The starting design is a nanobody of 116 residues that sits against the strands and loops of a DUF3873 domain-containing protein from Bacteroidota, touching it with all three CDR loops and part of the framework.

The target sequence is: MATRMTINGVSTCTEAGTEKYEKFQTGIGRRRRTLVQYDYRHTDGELFSCVKPTLDECRAARDKWLTAKEGKEDKR

The starting binder is: QLQLVESGGGLVQAGGSMRLSCAASGSISGYAMGWHRQAPGKQRELVAAIVRHNTYYDDSVKGRFTISRDNTKNTVYLQMNSLKVEDTAVYYCARWSNTYYGRDYWGQGTQVTVSS

The two are predicted to dock like this:
Amino acid sequence: MATRMTINGVSTCTEAGTEKYEKFQTGIGRRRRTLVQYDYRHTDGELFSCVKPTLDECRAARDKWLTAKEGKEDKR
Amino acid sequence: QLQLVESGGGLVQAGGSMRLSCAASGSISGYAMGWHRQAPGKQRELVAAIVRHNTYYDDSVKGRFTISRDNTKNTVYLQMNSLKVEDTAVYYCARWSNTYYGRDYWGQGTQVTVSS
Repeated sequence: MATRMTINGVSTCTEAGTEKYEKFQTGIGRRRRTLVQYDYRHTDGELFSCVKPTLDECRAARDKWLTAKEGKEDKR
Repeated sequence: QLQLVESGGGLVQAGGSMRLSCAASGSISGYAMGWHRQAPGKQRELVAAIVRHNTYYDDSVKGRFTISRDNTKNTVYLQMNSLKVEDTAVYYCARWSNTYYGRDYWGQGTQVTVSS
């Protein structure tokens, strides 16, 4: 089944300032791992996306993205 | 009923490059896709995953391997650079369910052998 986070190749996370995520399992047996597909729509309409083992890691990556985005705006 | 067929494996010298392909018999659009590998005497382990356009890599291959997909060709690729002897394994393509109990599909595997 395709993820609920994507329709026709496009993120379903459309509201500004919101996030959507889904967990999925990879692998077999004791080596099964959870990964998280994570989308965040920033208040300016830009989409941040990533895949990480945990939601906390996804949110940390989002926060780094936001910080870098703020730094680019300061540079002009 | 979905079938995944890997190709591109073989023998390569350490430091060399190789590209694996995984052809799907049906649509892969919107699915999590990836590569696992199984070295002799070890369990099948995650190498790389791709969901939409976002990628995840095991630390052992990060910076050396690149996963990509072409949804119009229903194909997933794994570009392997700077190969090491420890990369020797059978490489499996997979299409994963996004539900805990959903069905995953796996290919037959393709052997990659890296000689020193």

Residues are numbered sequentially along each chain, not by an antibody scheme. The binder's CDR1 meets the target's N-terminus, its CDR2 lies across the strands bearing Gln37 and Ser49, and its CDR3 reaches the target's Glu22, Phe24 and Thr26. The framework rests against the target's stretch from Thr26 to Arg33. All structures and outcomes here are computed predictions about the interface, not measurements. Each step makes one or two swaps in the incumbent, the best design so far, and is judged against it.

The binder's Tyr56, in CDR2, hydrogen-bonds to the target's Arg33 and lies against that residue, Leu35, Val51 and Pro53. With Tyr56Leu, would the binder hold on more firmly? No, it is predicted to hold far less firmly, and no reliable pose emerges. Leucine lacks both the broad ring and the hydroxyl, so it probably cannot span this patch.

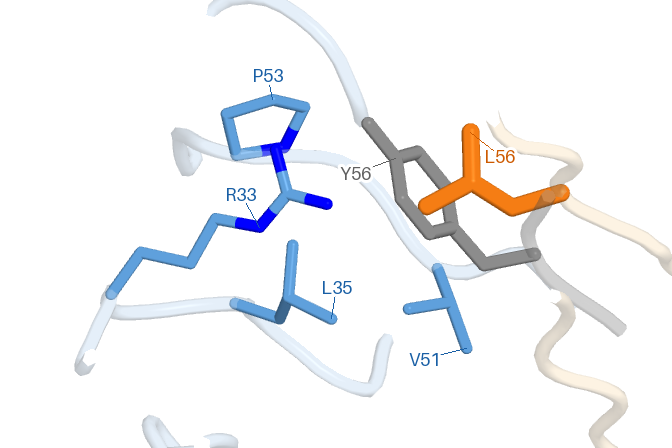
Tyr56Leu beside the target's Arg33, Leu35, Val51 and Pro53, with the old side chain gray, the new one orange and target residues blue. Here and below, any dashes link polar atoms that lie close in one sampled model; the text counts only contacts that most of the models share.

The binder's own Val51, also in CDR2, nestles against the target's Phe24, Gln37 and Val51. Does Val51Leu sacrifice binding strength? Yes, a great deal of predicted strength goes, and the binder's placement becomes uncertain. Leucine is also hydrophobic but reaches farther, which suggests there is little spare room.

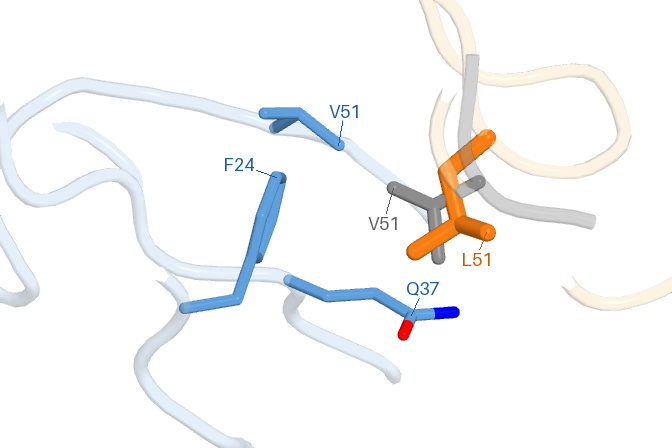
The binder's Val51Leu among the target's Phe24, Gln37 and Val51.

Val51Ile replaces the same valine, facing the same three target residues, but keeps its branching near the backbone. What is the predicted consequence for binding? Decline, and a steep one, with no trustworthy pose. Since both leucine and isoleucine add just one carbon, size is the likely problem.

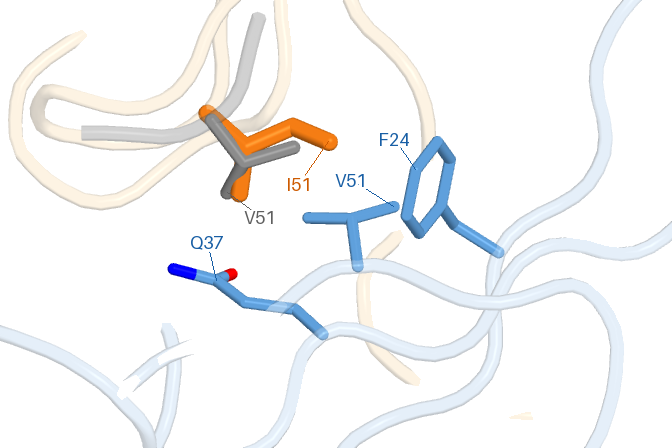
The binder's Val51Ile among the target's Phe24, Gln37 and Val51.

The binder's Ala49 in CDR2 only grazes the target's Leu35, and its Ser97 in CDR3 just brushes Phe24 and Gln25. With Ala49Glu and Ser97His, would the grip be firmer? No, the modelled grip is far weaker, and the binder finds no settled position. Larger polar groups may crowd these mostly hydrophobic neighbors, though either swap could be responsible.

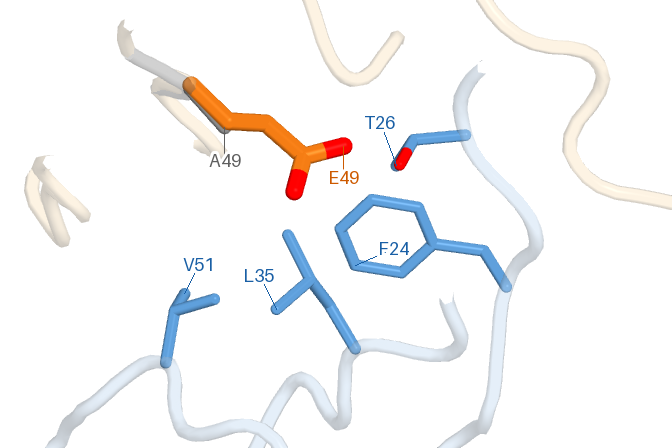
Ala49Glu, laid onto the earlier design's pose, near the target's Phe24, Thr26, Leu35 and Val51.

The binder's Gly30 in CDR1 shares a backbone hydrogen bond with the target's Thr3. Its Arg52 in CDR2 forms a salt bridge with the target's Asp39, hydrogen-bonds to Thr6 and Ser49, and touches Ser11. Do Gly30Trp and Arg52Leu cost binding strength? Yes, the predicted loss is large, leaving no dependable pose. Leucine cannot replace arginine's polar bonds and tryptophan may be too bulky, but the two effects cannot be separated.

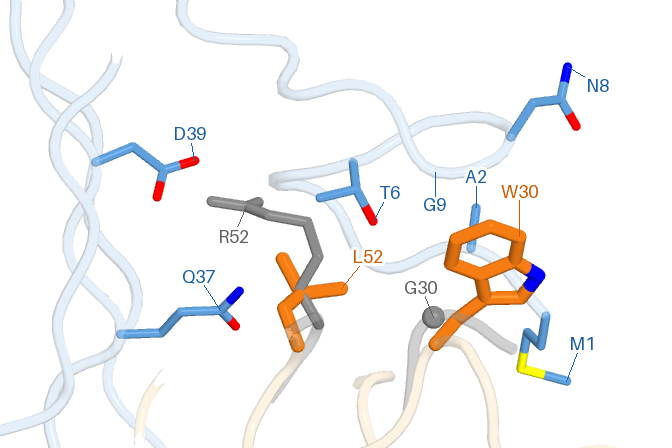
Arg52Leu and Gly30Trp, with target residues including Thr6, Asn8, Gln37 and Asp39.

Ala32Tyr enlarges a CDR1 residue resting on the target's Phe24, while Arg52Lys replaces the arginine bonded to the target's Thr6, Asp39 and Ser49. Which word describes the expected effect on binding? Decline, a severe one, with the pose unresolved. Lysine keeps the charge but may be unable to serve several partners as arginine's forked tip does, or the tyrosine may not fit.

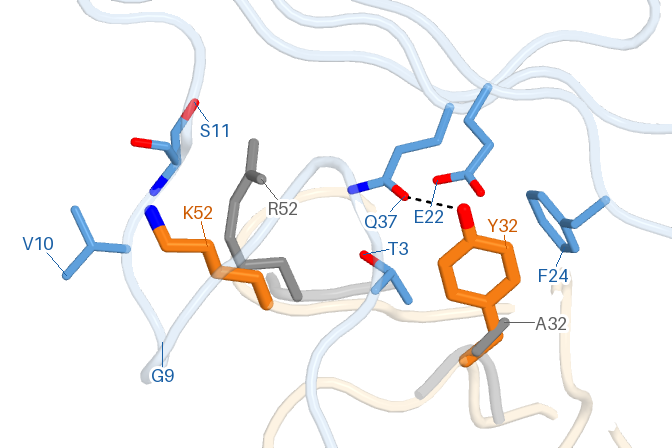
Arg52Lys and Ala32Tyr, with target residues including Ser11, Glu22, Phe24 and Gln37.

The binder's Gly30 meets the target's Thr3 through its backbone, and its Arg103 in CDR3 has no lasting partner. Given Gly30Ser and Arg103Pro, would the binder hold more tightly? Yes, the predicted hold is tighter, and both swaps enter the incumbent. Ser30 keeps a bond to the target's Thr3, touches Ala2 and Thr6, and hydrogen-bonds to the backbone of Asn8, while Pro103 rests on the target's Gly27. The pose shifts, so that the binder's Trp96 bonds to the backbone of the target's Gln25 and its Ala32 leaves Phe24. Either swap, or both, may account for the gain.

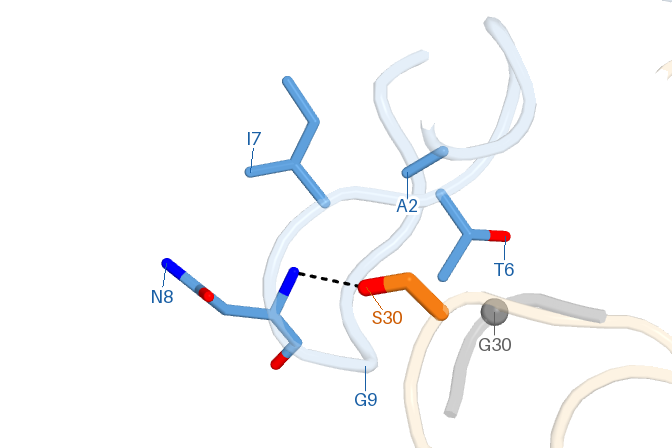
Gly30Ser beside the target's Ala2, Thr6, Ile7, Asn8 and Gly9.

Ser30Gly removes the serine side chain from the target's N-terminal loop, and Arg52Tyr replaces an arginine that now bonds to the backbone of the target's Met5 as well as its earlier partners. Is binding strength given up? Yes, computed strength falls sharply, and no convincing pose remains. Glycine at position 30 is compatible with the starting pose, so the lost arginine network is the likelier cause.

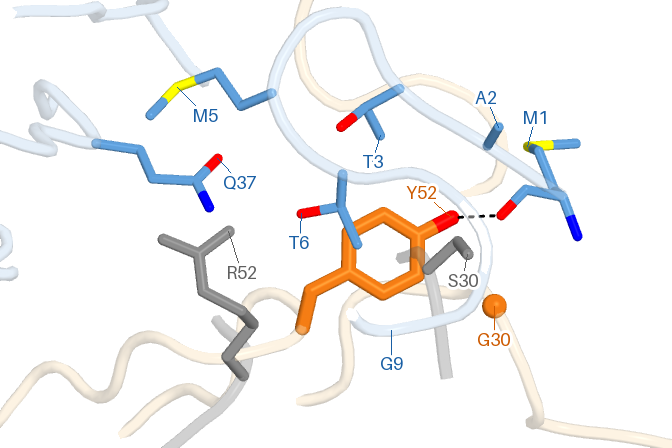
Arg52Tyr and Ser30Gly, with target residues including Thr3, Met5, Thr6 and Gln37.

The binder's Thr99, in CDR3, leans on the target's Glu22. What is Thr99Val predicted to bring for binding? Decline. Val99 touches the target's Ala2, Thr3, Glu22 and Phe24 and makes a backbone bond with Gln25, while the binder's Ser30 loses touch with Thr6. The wider contact does not pay, perhaps because a hydroxyl suits the charged glutamate better than a methyl does.

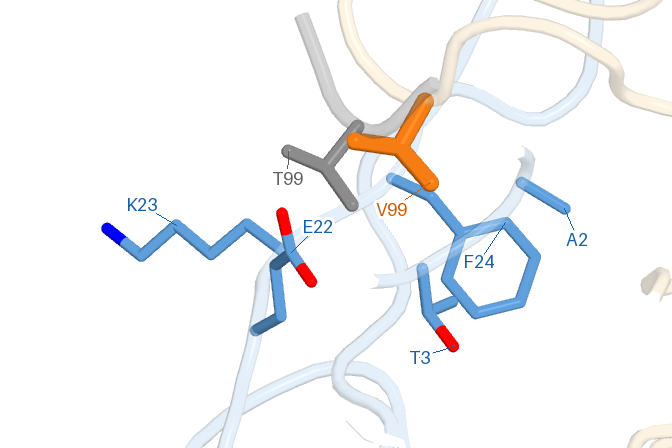
Thr99Val near the target's Ala2, Thr3, Glu22, Lys23 and Phe24.

The binder's Pro103 sits on the target's Gly27. Would Pro103Ser give a firmer hold? No, the predicted hold is less firm. Serine makes no lasting contact, and among other rearrangements the binder's Glu45 loses its salt bridge to the target's Arg31. Proline may help both through its own contact and by stiffening CDR3.

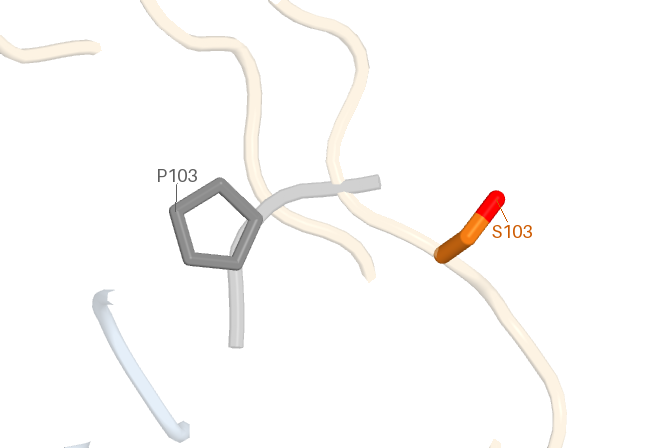
Pro103Ser, with the old binder laid onto the new pose and no target residue close enough to draw.

The binder's Tyr101, in CDR3, only skims the target's Gln25. Does Tyr101His sacrifice binding strength? No, predicted strength is about preserved, and the incumbent stays. Histidine skims Gln25 just as lightly, which suggests that neither ring contributes much.

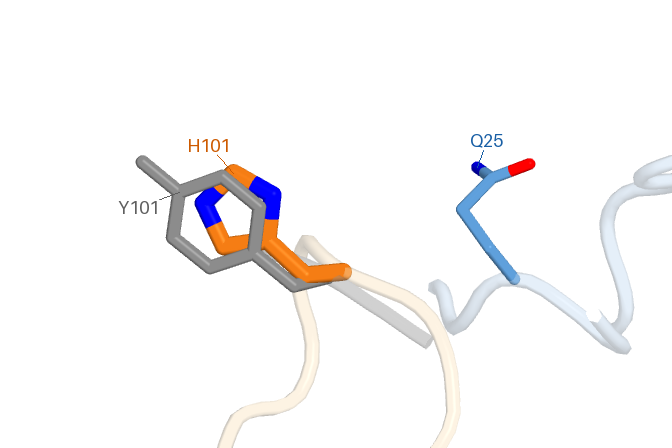
Tyr101His beside the target's Gln25.

The binder's Ser30 fits against the target's Ala2, Thr3, Thr6 and Asn8, while its Trp96 in CDR3 covers Phe24 and Thr26 and bonds to Gln25. What word sums up modelled binding after Ser30Tyr and Trp96Glu? Decline. Tyr30 touches the target's Asn8 and Gly9 without serine's hydrogen bonds, and Glu96 still meets Phe24 and bonds to Thr26. The lost loop bonds, the lost aromatic surface or both may be to blame.

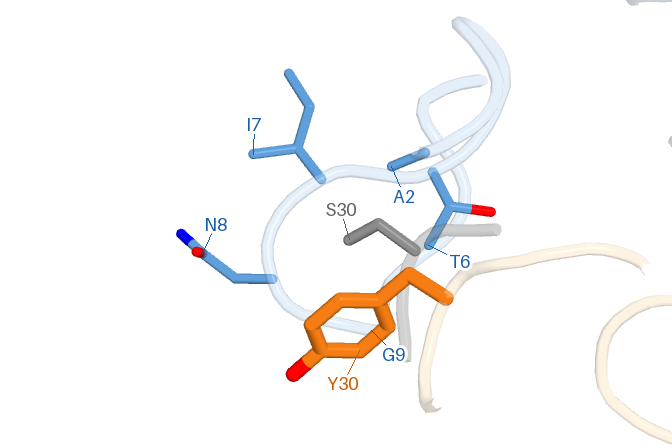
Ser30Tyr beside the target's Ala2, Thr6, Ile7, Asn8 and Gly9.

The binder's Asn54, in CDR2, lies against the target's Ser49 and Cys50 and hydrogen-bonds to the Ser49 backbone. With Asn54Ala, would the binder hold on more firmly? Yes, it is predicted to, and the swap is carried forward. Alanine touches the same two residues without the hydrogen bond, so the contacts do not explain the gain. Possibly asparagine's bond fails to repay the cost of shedding water from its amide.

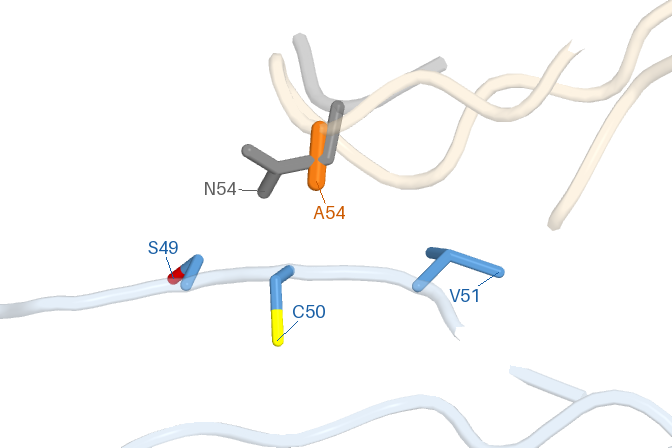
Asn54Ala against the target's Ser49, Cys50 and Val51.

The binder's Ala32 has no persistent target contact in the incumbent. Does Ala32Pro cost binding strength? No, predicted strength improves, and this variant becomes the incumbent. Proline only grazes the target's Gln37, but the binder's Ser30 gains a bond to the backbone of Met1, its Tyr31 reaches Thr3 and its Trp106 meets Ile28. The benefit is probably indirect, with proline steadying CDR1 in a useful shape.

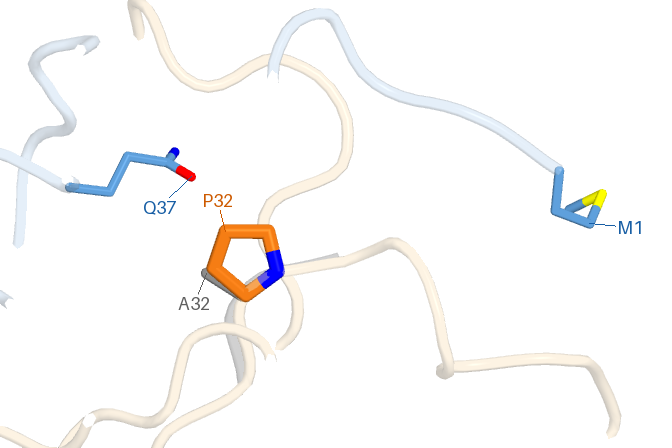
Ala32Pro near the target's Met1 and Gln37.

The binder's Ser30 now bonds to the backbone of the target's Met1, Asn8 and Gly9, besides engaging Ala2, Thr3 and Thr6. What is the computed effect on binding of Ser30Tyr alone? Decline, and a large one. Tyrosine lies against Met1, Asn8 and Gly9 but makes none of the hydrogen bonds. This target loop seems to need a small side chain with its hydroxyl close to the binder's backbone.

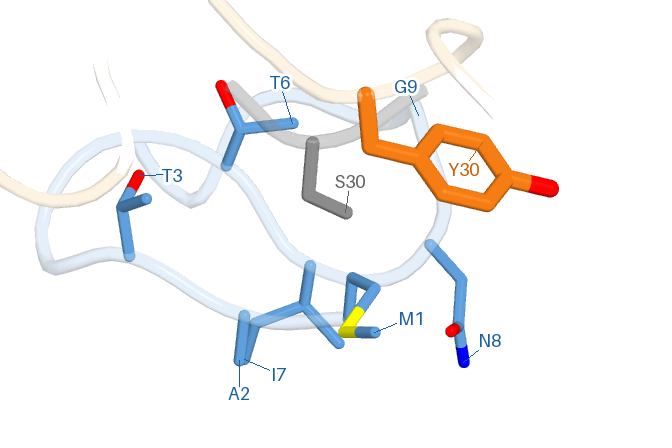
Ser30Tyr, with target residues including Met1, Thr3, Asn8 and Gly9.

The binder's Tyr31, in CDR1, rests on the target's Met1 and Thr3. Would Tyr31Ile tighten the grip? No, the expected grip is looser. Isoleucine keeps no stable contact with the target, probably because it lacks the ring's reach and flat face.

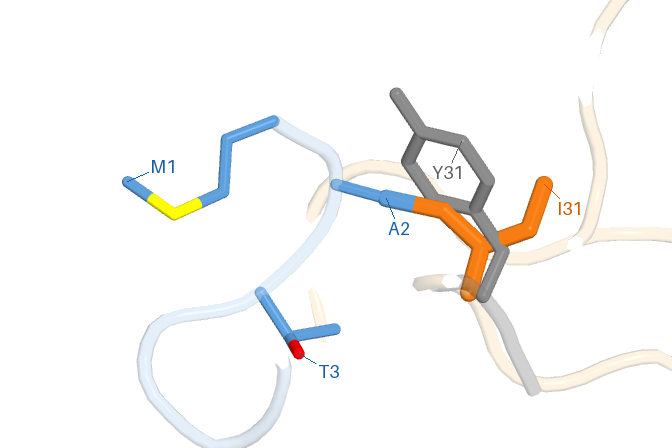
Tyr31Ile near the target's Met1, Ala2 and Thr3.

Ser30Met and Arg52Val replace two binder residues that hydrogen-bond to the target's N-terminal loop, the arginine also holding Asp39 and Ser49. Do they sacrifice binding strength? Yes, much predicted strength is lost. Met30 touches the target's Asn8 and Gly9, and Val52 its Thr6 and Gly9, but their polar bonds are gone, as are the contacts of the binder's Tyr31. Hydrophobic contact appears a poor substitute here, though each swap's share is unknown.

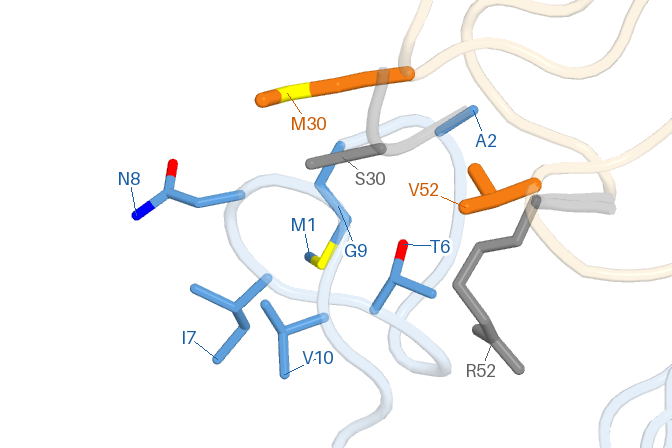
Arg52Val and Ser30Met, with target residues including Met1, Thr6, Asn8, Gly9 and Val10.

The best design of the series carries Gly30Ser, Ala32Pro, Asn54Ala and Arg103Pro. Its interface is modelled with confidence, and it is predicted to bind far better than the start.

Its sequence is: QLQLVESGGGLVQAGGSMRLSCAASGSISSYPMGWHRQAPGKQRELVAAIVRHATYYDDSVKGRFTISRDNTKNTVYLQMNSLKVEDTAVYYCARWSNTYYGPDYWGQGTQVTVSS

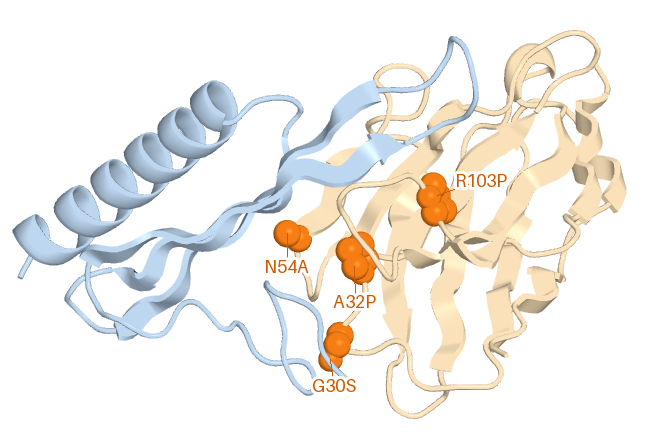
The whole final complex, with the target pale blue, the binder pale orange and the side chains that differ from the start as orange spheres.

For this target, the predictions favor precise polar partners along the N-terminal loop. The binder's Ser30 hydrogen-bonds to the loop's backbone, its Tyr31 offers a ring to Met1 and Thr3, and its Arg52 links the loop to the target's Asp39 and Ser49. Every variant lacking that arginine fares far worse, although each also carries a second swap. Against the target's strands, the predictions favor closely fitted side chains on the binder: valine at 51, alanine at 54, tyrosine at 56 and, less certainly, tryptophan at 96. They also prefer threonine to valine at 99, beside the target's Glu22, and favor prolines at 32 and 103, probably for loop shape, while position 101 accepts tyrosine or histidine. They argue against bulk at binder positions 30 and 51, aliphatic replacements for the tyrosines at 31 and 56, and large polar residues at 49 and 97 together.